The target is UPF0342 protein SAMN02745249_01401, from Carnobacteriaceae.

Target sequence: MANIYDTANQLEGELREAEQYKALAKAYEEIRADEAASEVLTEFQALQQTLYEKQQAGEEISEEEALQAQNVSGKMTENELTMELMEKERALNQVLNDINGIIMKPVQDIYQG

Starting nanobody, numbered sequentially: DVQLVESGGGLVQAGGSLRLSCAASGFTFSFYDVYWGRQAPGKGREWVSGIYWEDGKTAYASSVKGRFTISRDNAKNTLYLQMNNLKPEDTALYYCAKYEVLKPNSVYWGQGTQVTVSS

This is the structural model for those sequences.
Amino acid sequence: MANIYDTANQLEGELREAEQYKALAKAYEEIRADEAASEVLTEFQALQQTLYEKQQAGEEISEEEALQAQNVSGKMTENELTMELMEKERALNQVLNDINGIIMKPVQDIYQG
Amino acid sequence: DVQLVESGGGLVQAGGSLRLSCAASGFTFSFYDVYWGRQAPGKGREWVSGIYWEDGKTAYASSVKGRFTISRDNAKNTLYLQMNNLKPEDTALYYCAKYEVLKPNSVYWGQGTQVTVSS
């Protein structure tokens, strides 16, 4: 590789071939093929967006939002396809977090020795 | 603002134990996955253990399974790591992290607490 950006593009290619990436993509396609699982995932994604917006605004969720979160979480845990998706997402996120730690090490070395 | 503040690190002899804590604020703690990671001197970050938003589900790296136990107290917004039978190779900066499931690159982590295991 001639420079760090070429190395980053090679990393992208290797991530696309990773077991964790392929497993997530497959789990997502299985949900898209199942109407009930698609509906649950859509509801869960809407909830996550609400929680994210509250977090960014420094706001606490309401009692109503907490009850909705419990209901949606129950639907997610009762559906095998959505739980499989969650497990594959967690596995991929672990890989991405580990890679970020490696990338940040040179910067940390400057400040922490 | 999301904050994760680790404590409980220190110097311990091999074979000893420590319990780490991570105080969380700025988000609805009970609805998120939370994790412990570590970074040893001269090495990259290593995922250690996670505890998921569905109660009671946990995962461990093979290097710590059977020795470390992750737990959470949602009433206190606190994540814990009980570390037993510590080894010199467990020496690292330990940090907790929070990230969104199904939302890539949305990761928050704390500043870390140092664990040093002498032989």
């Amino acid at each position: 590789m001639a420079n760090i950006y070429d190395t980053a593009n090679q990393l992208e290619g290797e991530l696309r071939e990773a077991e964790q990436y392929k497993a997530l993509a497959k789990a997502y396609e299985e949900i898209r093929a199942d109407e009930a699982a698609s509906e649950v995932l859509t509801e869960f994604q809407a909830l996550q967006q609400t929680l994210y917006e509250k977090q960014q605004a420094g706001e606490e969720i309401s009692e109503e939002e907490a009850l909705q979160a419990q209901n949606v979480s129950g639907k997610m845990t009762e559906n095998e396809l959505t739980m499989e998706l969650m497990e594959k997402e967690r596995a991929l996120n672990q890989v991405l977090n580990d890679i970020n730690g490696i990338i940040m090490k040179p910067v940390q070395d400057i400040y922490q020795g | 603002d999301v904050q994760l503040v680790e404590s409980g690190g220190g110097l311990v002899q091999a074979g000893g134990s420590l319990r780490l804590s991570c105080a969380a604020s700025g988000f609805t703690f009970s609805f998120y996955d939370v994790y412990w990671g570590r970074q040893a001197p001269g090495k990259g970050r290593e995922w250690v253990s996670g505890i998921y938003w569905e109660d009671g589900k946990t995962a461990y790296a093979s290097s710590v399974k059977g020795r470390f136990t992750i737990s959470r107290d949602n009433a206190k917004n606190t994540l814990y790591l009980q570390m037993n039978n510590l080894k010199p190779e467990d020496t690292a900066l330990y940090y907790c992290a929070k990230y969104e499931v199904l939302k890539p690159n949305s990761v928050y982590w704390g500043q870390g607490t140092q664990v040093t295991v002498s032989s």

Every structure and outcome here is predicted, and none is measured.

## Design 1: CDR3

Does the V101F, N105G variant bind more or less avidly than the starting nanobody? Far more avidly, by prediction, and it becomes the template for further swaps.

The binder's Val101 touches only target Met86, whereas Phe101 reaches Leu41, Phe44, Met76, Leu85, Met86 and Glu89, and its backbone hydrogen-bonds to Gln48. A large ring plausibly suits this mostly hydrophobic patch. Binder Gly105 adds a backbone hydrogen bond to target Asn93 where Asn105 has no steady partner, so either swap may contribute.

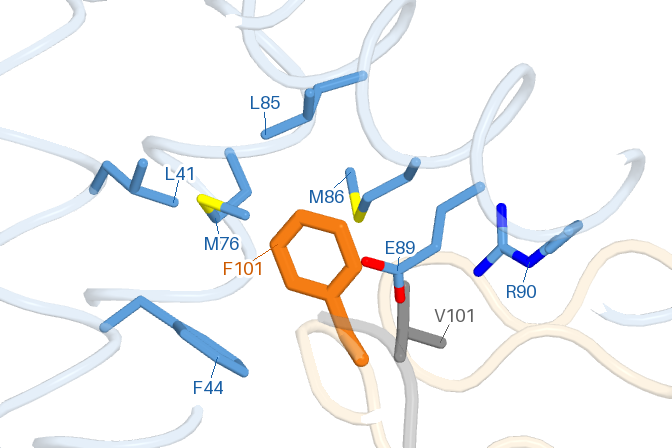
V101F near target Phe44, Met76 and Met86, with the old side chain gray, the new one orange and target residues blue. Dashes in these pictures mark polar contacts in a single prediction; the text counts only contacts that most of the models share.

## Design 2: CDR1 and CDR3

How do F31K and Y99H affect recognition of the target? Predicted recognition suffers greatly, and the template stays.

In the template, Phe31 lies against target Phe44, Leu47, Gln48 and Leu51, while binder Tyr99 hydrogen-bonds to target Glu89. The variant cannot be placed reliably, so its contacts are unknown. A charged lysine may fit poorly among those largely nonpolar neighbours.

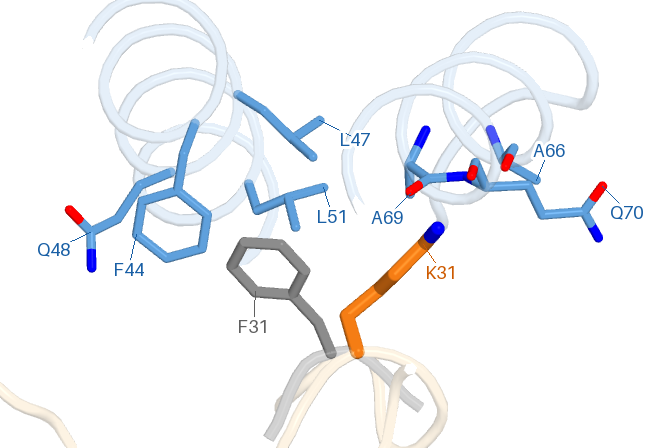
F31K, laid onto the template's pose, near target Phe44, Leu47 and Leu51.

## Design 3: CDR1 and CDR3

Do F31P, Y35N and Y99R sacrifice binding strength? Yes, predicted strength falls sharply, and the swaps are dropped.

Three binder rings disappear, including Tyr35, which hydrogen-bonds to target Asn97. Losing so much contact surface could be costly, but the modelled placement is too uncertain to explain the result.

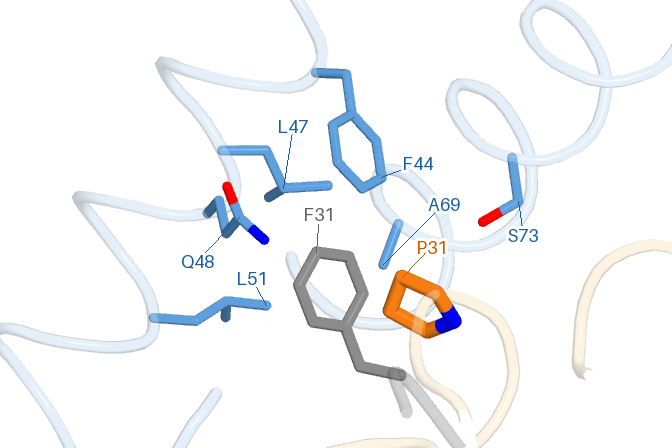
F31P near target Phe44, Gln48 and Leu51.

## Design 4: CDR2 and CDR3

Is binding more or less avid with D55Y and F101H? Far less avid in the model, so the template stands.

Binder His101 hydrogen-bonds to target Glu89 but gives up Leu41, Met76 and Leu85, suggesting that a smaller, polar ring covers this patch poorly. Binder position 55 only grazes the target before and after. The salt bridge from binder Asp33 to target Arg90 also disappears.

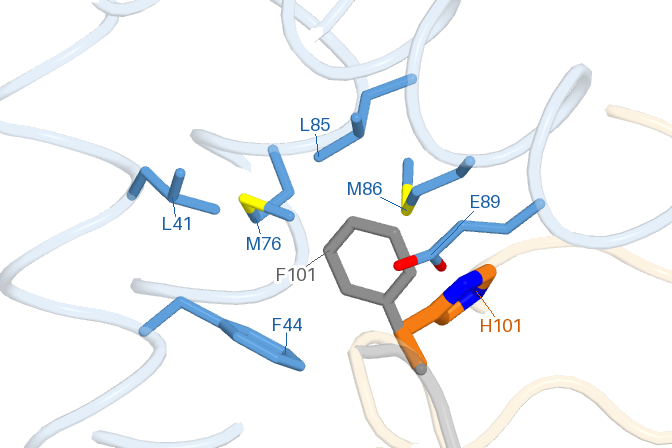
F101H near target Phe44, Met86 and Glu89.

## Design 5: all three loops

What do S30I, E54P and V107D do to recognition? Predicted recognition improves, and this design becomes the template.

Binder Ile30 gains a contact with target Ala69. Pro54 trades the binder glutamate's salt bridge with target Arg90 for wider packing, adding Ser73 and Met83. Where binder Val107 merely rests against target Asn97, Asp107 hydrogen-bonds to both Asn93 and Asn97, a likely better match for their amides. No single swap can take the credit.

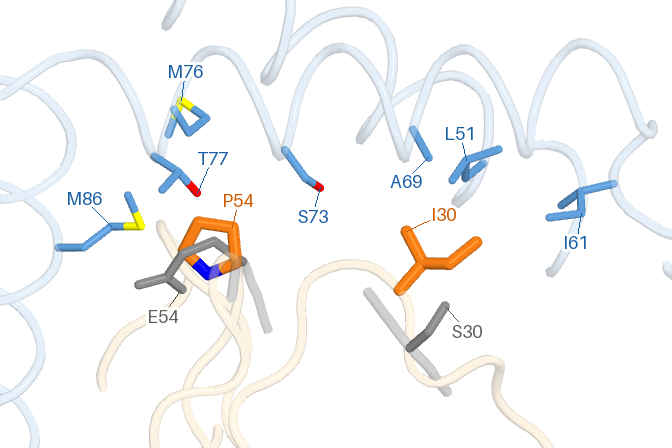
E54P and S30I near target Ala69, Ser73, Thr77 and Met86.

## Design 6: CDR2 and CDR3

Do Y52R and K103P cost binding strength? Yes, computed strength drops, and neither is kept.

Binder Arg52 lies against target Arg90 as the tyrosine does, but brings two positive charges together, which probably repel. Binder position 103 stays marginal, while Phe101 loses touch with target Leu41 and Phe44.

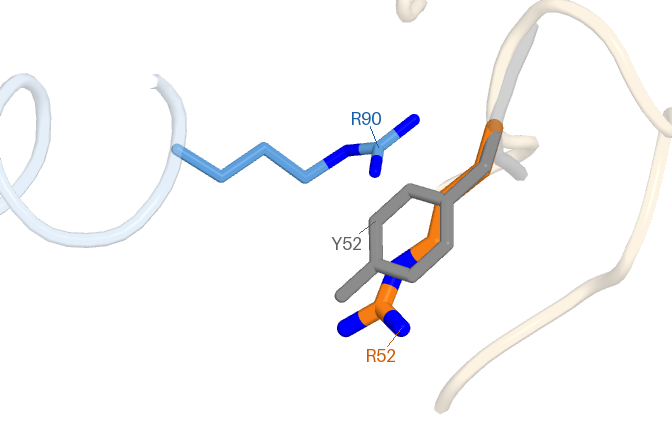
Y52R beside target Arg90.

## Design 7: CDR1 and CDR3

Does the G26A, G105Y variant bind more or less avidly than the template? About equally avidly, by prediction, so the template is unchanged.

Binder Tyr105 keeps the backbone bond to target Asn93, touches Leu96 and hydrogen-bonds to Asn100. Binder position 26 remains peripheral. The contacts do not explain why these additions bring no clear gain.

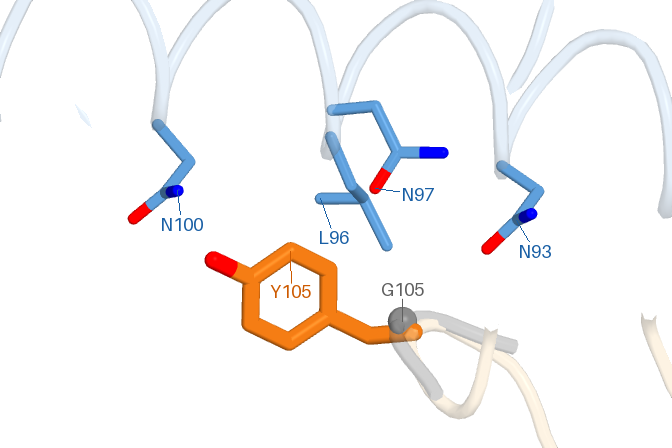
G105Y near target Asn93, Leu96 and Asn100.

## Design 8: CDR2 and CDR3

How does recognition respond to P54V and F101L? It suffers badly in the model, and both are set aside.

Binder Leu101 packs against only Phe44 and Met86 of the target, and binder Val54 loses target Met83. Both side chains remain nonpolar, which suggests that size and shape matter as well as hydrophobicity.

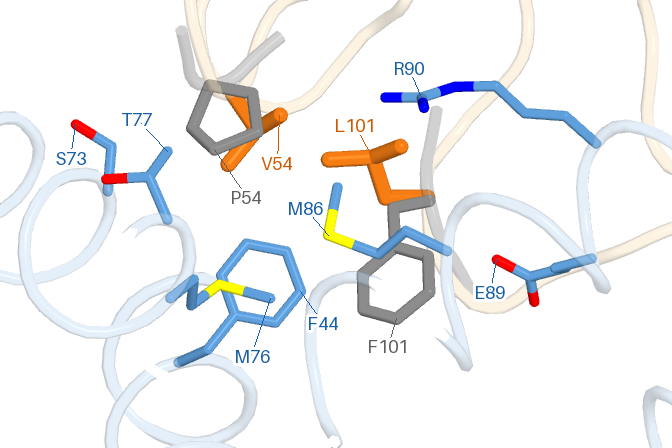
F101L and P54V near target Phe44, Ser73 and Met86.

## Design 9: CDR3

Is strength sacrificed with P104N and D107L? Yes, a large loss is predicted, and the template stays.

Binder Asn104 loses the proline's contact with target Glu89. Binder Leu107 cannot make the aspartate's hydrogen bonds and only brushes target Asn93 and Asn97. Either loss could matter.

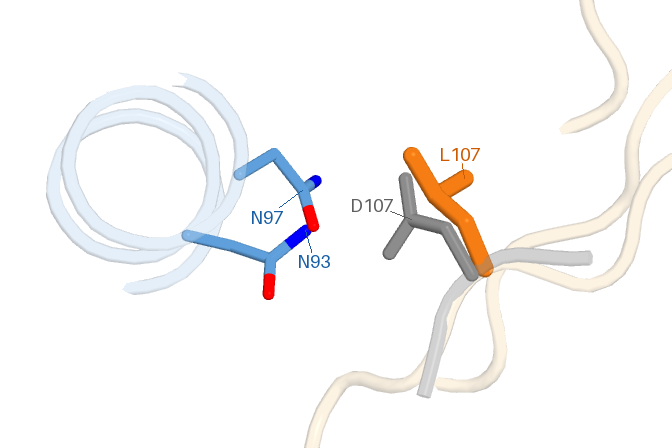
D107L near target Asn93 and Asn97.

## Design 10: CDR1 and CDR3

Do I30L, F101K and D107L make binding more or less avid? Less avid, by prediction, and none is carried forward.

Binder Lys101 forms a salt bridge with target Glu89, but sits near positive Arg90 and abandons most of the hydrophobic patch. The binder's Leu107 again lacks the aspartate's hydrogen bonds, while its Leu30 still touches target Ala69. The new salt bridge apparently cannot cover the losses.

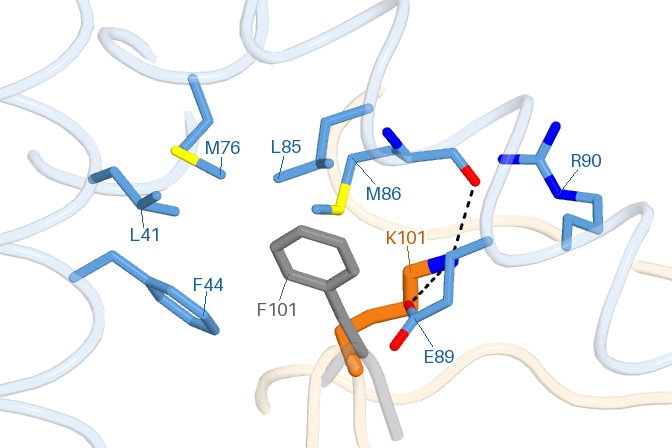
F101K near target Met86, Glu89 and Arg90.

## Design 11: CDR1 and CDR3

What is the effect of I30V, L102W and G105D on recognition? Modelled recognition suffers greatly, so the template holds.

Each binder position gives something up. Val30 no longer reaches target Ala69, and Asp105 loses the backbone bond to target Asn93. Trp102 keeps target Phe44 but loses Gln45 and the backbone bond to Glu89. The two missing bonds suggest that CDR3 sits less snugly.

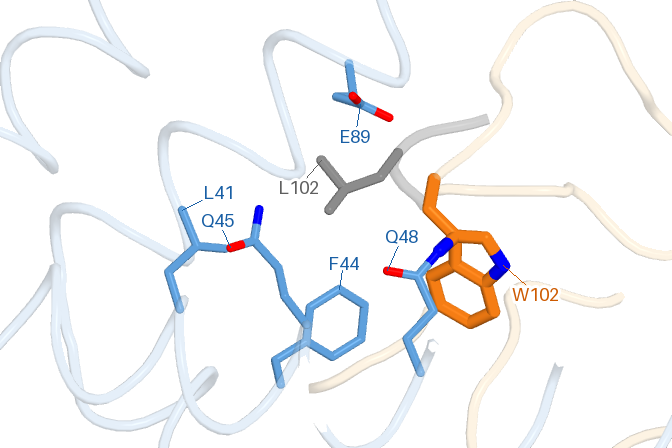
L102W near target Phe44, Gln45 and Glu89.

## Design 12: CDR1 and CDR3

Do I30S and P104L sacrifice binding strength? No, predicted strength is roughly preserved, though the template is not replaced.

Binder Leu104 keeps target Glu89 and adds Leu92, Asn93 and Leu96. Meanwhile binder Ser30 loses target Ala69, and binder Phe31 loses target Phe44, Leu47 and Gln48. Gains in one loop may offset losses in the other.

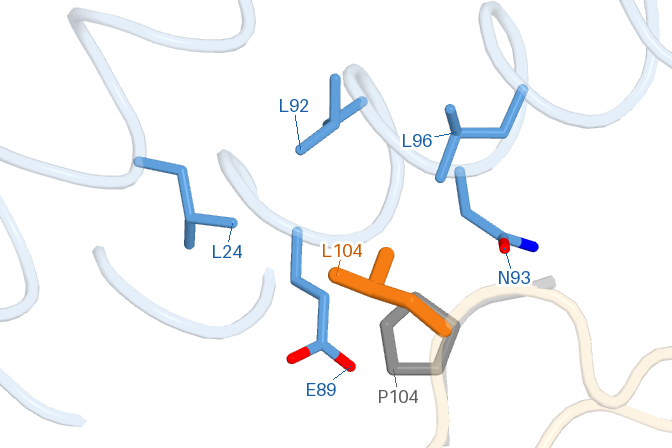
P104L near target Glu89, Leu92 and Leu96.

## Design 13: CDR1 and CDR3

Does the F31Y, Y99H variant bind more or less avidly? More avidly in the model, and it becomes the template.

Binder His99 hydrogen-bonds to target Asn93 as well as Glu89. Binder Tyr31 keeps target Phe44, Gln48 and Leu51, though not Leu47 or Ala69. Elsewhere, binder Ile30 meets target Leu51 and binder Tyr35 regains its bond to target Asn97. Since Y99H also appears in design 2, lysine at binder position 31 is the likelier cause of that loss.

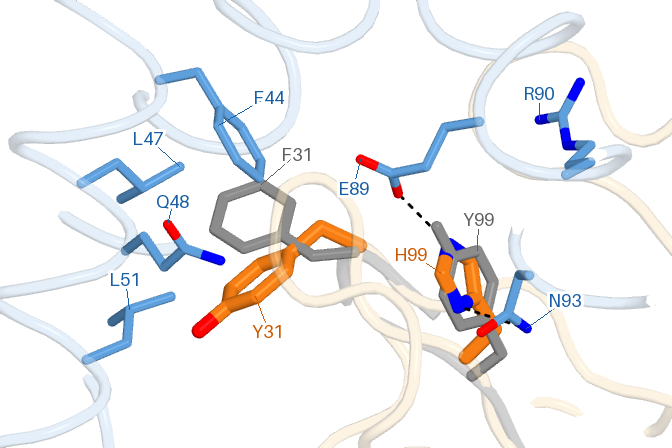
F31Y and Y99H near target Phe44, Leu51, Glu89 and Asn93.

## Design 14: CDR2

How do Y52W and P54H affect recognition? Predicted recognition suffers, and neither is kept.

Binder Trp52 still lies against target Arg90. Binder His54 gains hydrogen bonds to target Ser73 and Arg90 but loses Met76, and its neighbour Trp53 loses its own bonds to Ser73 and Arg90. The larger side chains may rearrange the loop's bonding without adding to it.

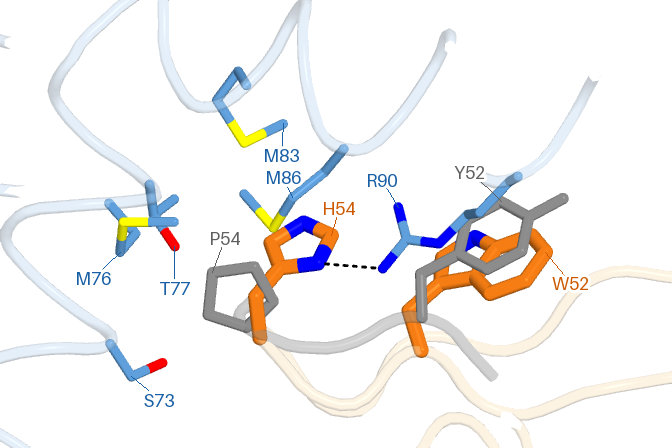
P54H and Y52W near target Ser73, Met86 and Arg90.

## Design 15: CDR2 and CDR3

Do P54V and D107R cost binding strength? Yes, computed strength falls steeply, and the template stays.

Binder Val54 picks up target Phe44 but loses Thr77 and Met83. Binder Arg107 keeps a hydrogen bond to target Asn97 but not to Asn93. As in design 8, P54V accompanies a large loss, but neither design isolates it.

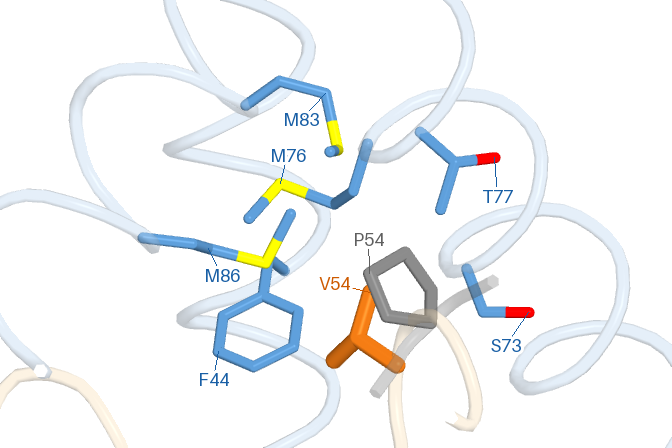
P54V near target Phe44, Thr77 and Met83.

## Design 16: CDR3

Is binding more or less avid with G105I and S106T? Far less avid, by prediction, and both are dropped.

Binder Ile105 keeps the backbone bond to target Asn93 and adds Leu96, while binder Thr106 loses only a glancing contact. CDR1 loses some packing with target Leu51 and Gln48, but the contacts hardly explain so large a fall. Adjacent beta-branched residues might strain CDR3.

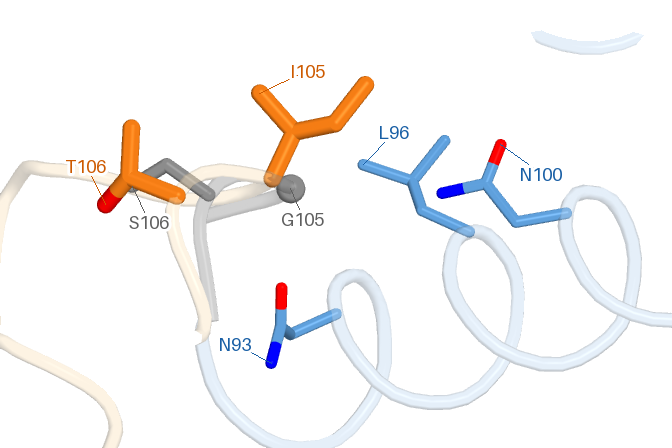
G105I and S106T near target Asn93, Leu96 and Asn100.

## Design 17: CDR2 and CDR3

What happens to recognition with W53Q and G105V? It suffers severely in the model, so the template stands.

Binder Trp53 covers target Phe44, Ser73, Met76 and Met86, whereas Gln53 only skims Ser73. Binder Val105 keeps its backbone bond and adds target Leu96 and Asn100. Losing the broad ring is a plausible cause, though the valine may contribute.

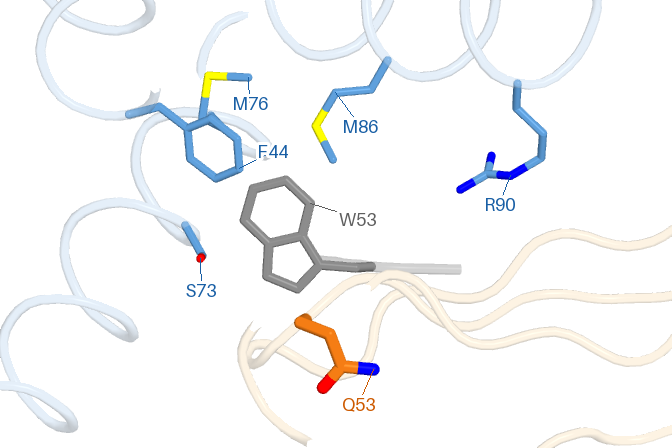
W53Q near target Phe44, Ser73, Met76 and Met86.

## Design 18: CDR1 and CDR3

Is strength sacrificed with Y32S, F101L and G105L? Yes, predicted strength drops greatly, and the swaps are set aside.

Binder Leu101 packs against only target Met86 and Arg90. Binder Ser32 loses a faint contact with target Gln55, and binder Leu105 adds target Leu96. Poorer coverage of the hydrophobic patch is a likely factor, as in design 8.

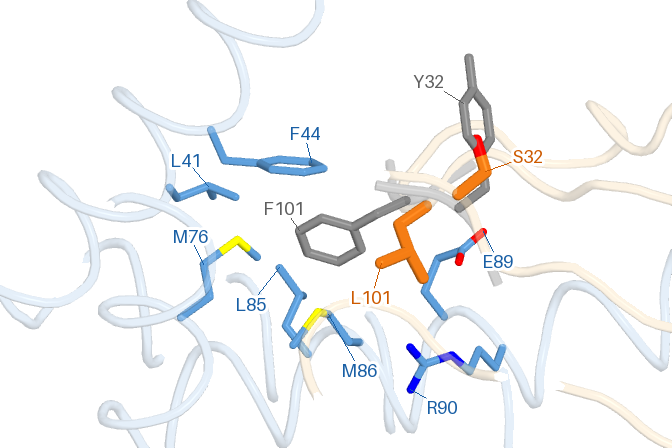
F101L and Y32S, with target Phe44, Met86 and Arg90.

## What this target wants

Design 13 is the best overall, with far better predicted binding than the start. It carries S30I, F31Y, E54P, Y99H, V101F, N105G and V107D.

Final sequence: DVQLVESGGGLVQAGGSLRLSCAASGFTFIYYDVYWGRQAPGKGREWVSGIYWPDGKTAYASSVKGRFTISRDNAKNTLYLQMNNLKPEDTALYYCAKHEFLKPGSDYWGQGTQVTVSS

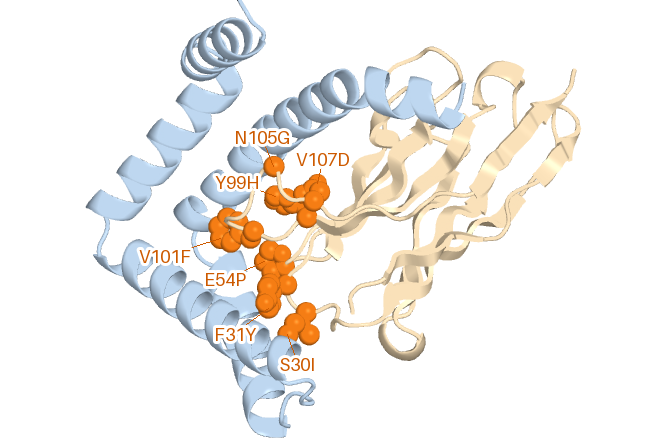
The final complex, with the target pale blue, the binder pale orange and side chains that differ from the start as orange spheres.

The predictions favor aromatic binder residues against the target's hydrophobic helical surface: Phe101 and Trp53 around target Phe44, Met76 and Met86, and tyrosine or phenylalanine at binder position 31 near target Leu51. The binder's Pro54 and Leu102 extend this packing.

For the target's polar residues, they favor matched partners. The binder's Asp33 and Tyr52 meet target Arg90, and its His99, Asp107 and Tyr35 hydrogen-bond along target Glu89, Asn93 and Asn97, helped by backbone bonds from binder positions 102 and 105. Glycine suits position 105, and tyrosine appears tolerated there.

The predictions argue against smaller or polar replacements for binder Phe101 and Trp53, positive charge beside target Arg90, and replacing binder Pro54 or Asp107. Because every design combines swaps, each of these preferences is an inference.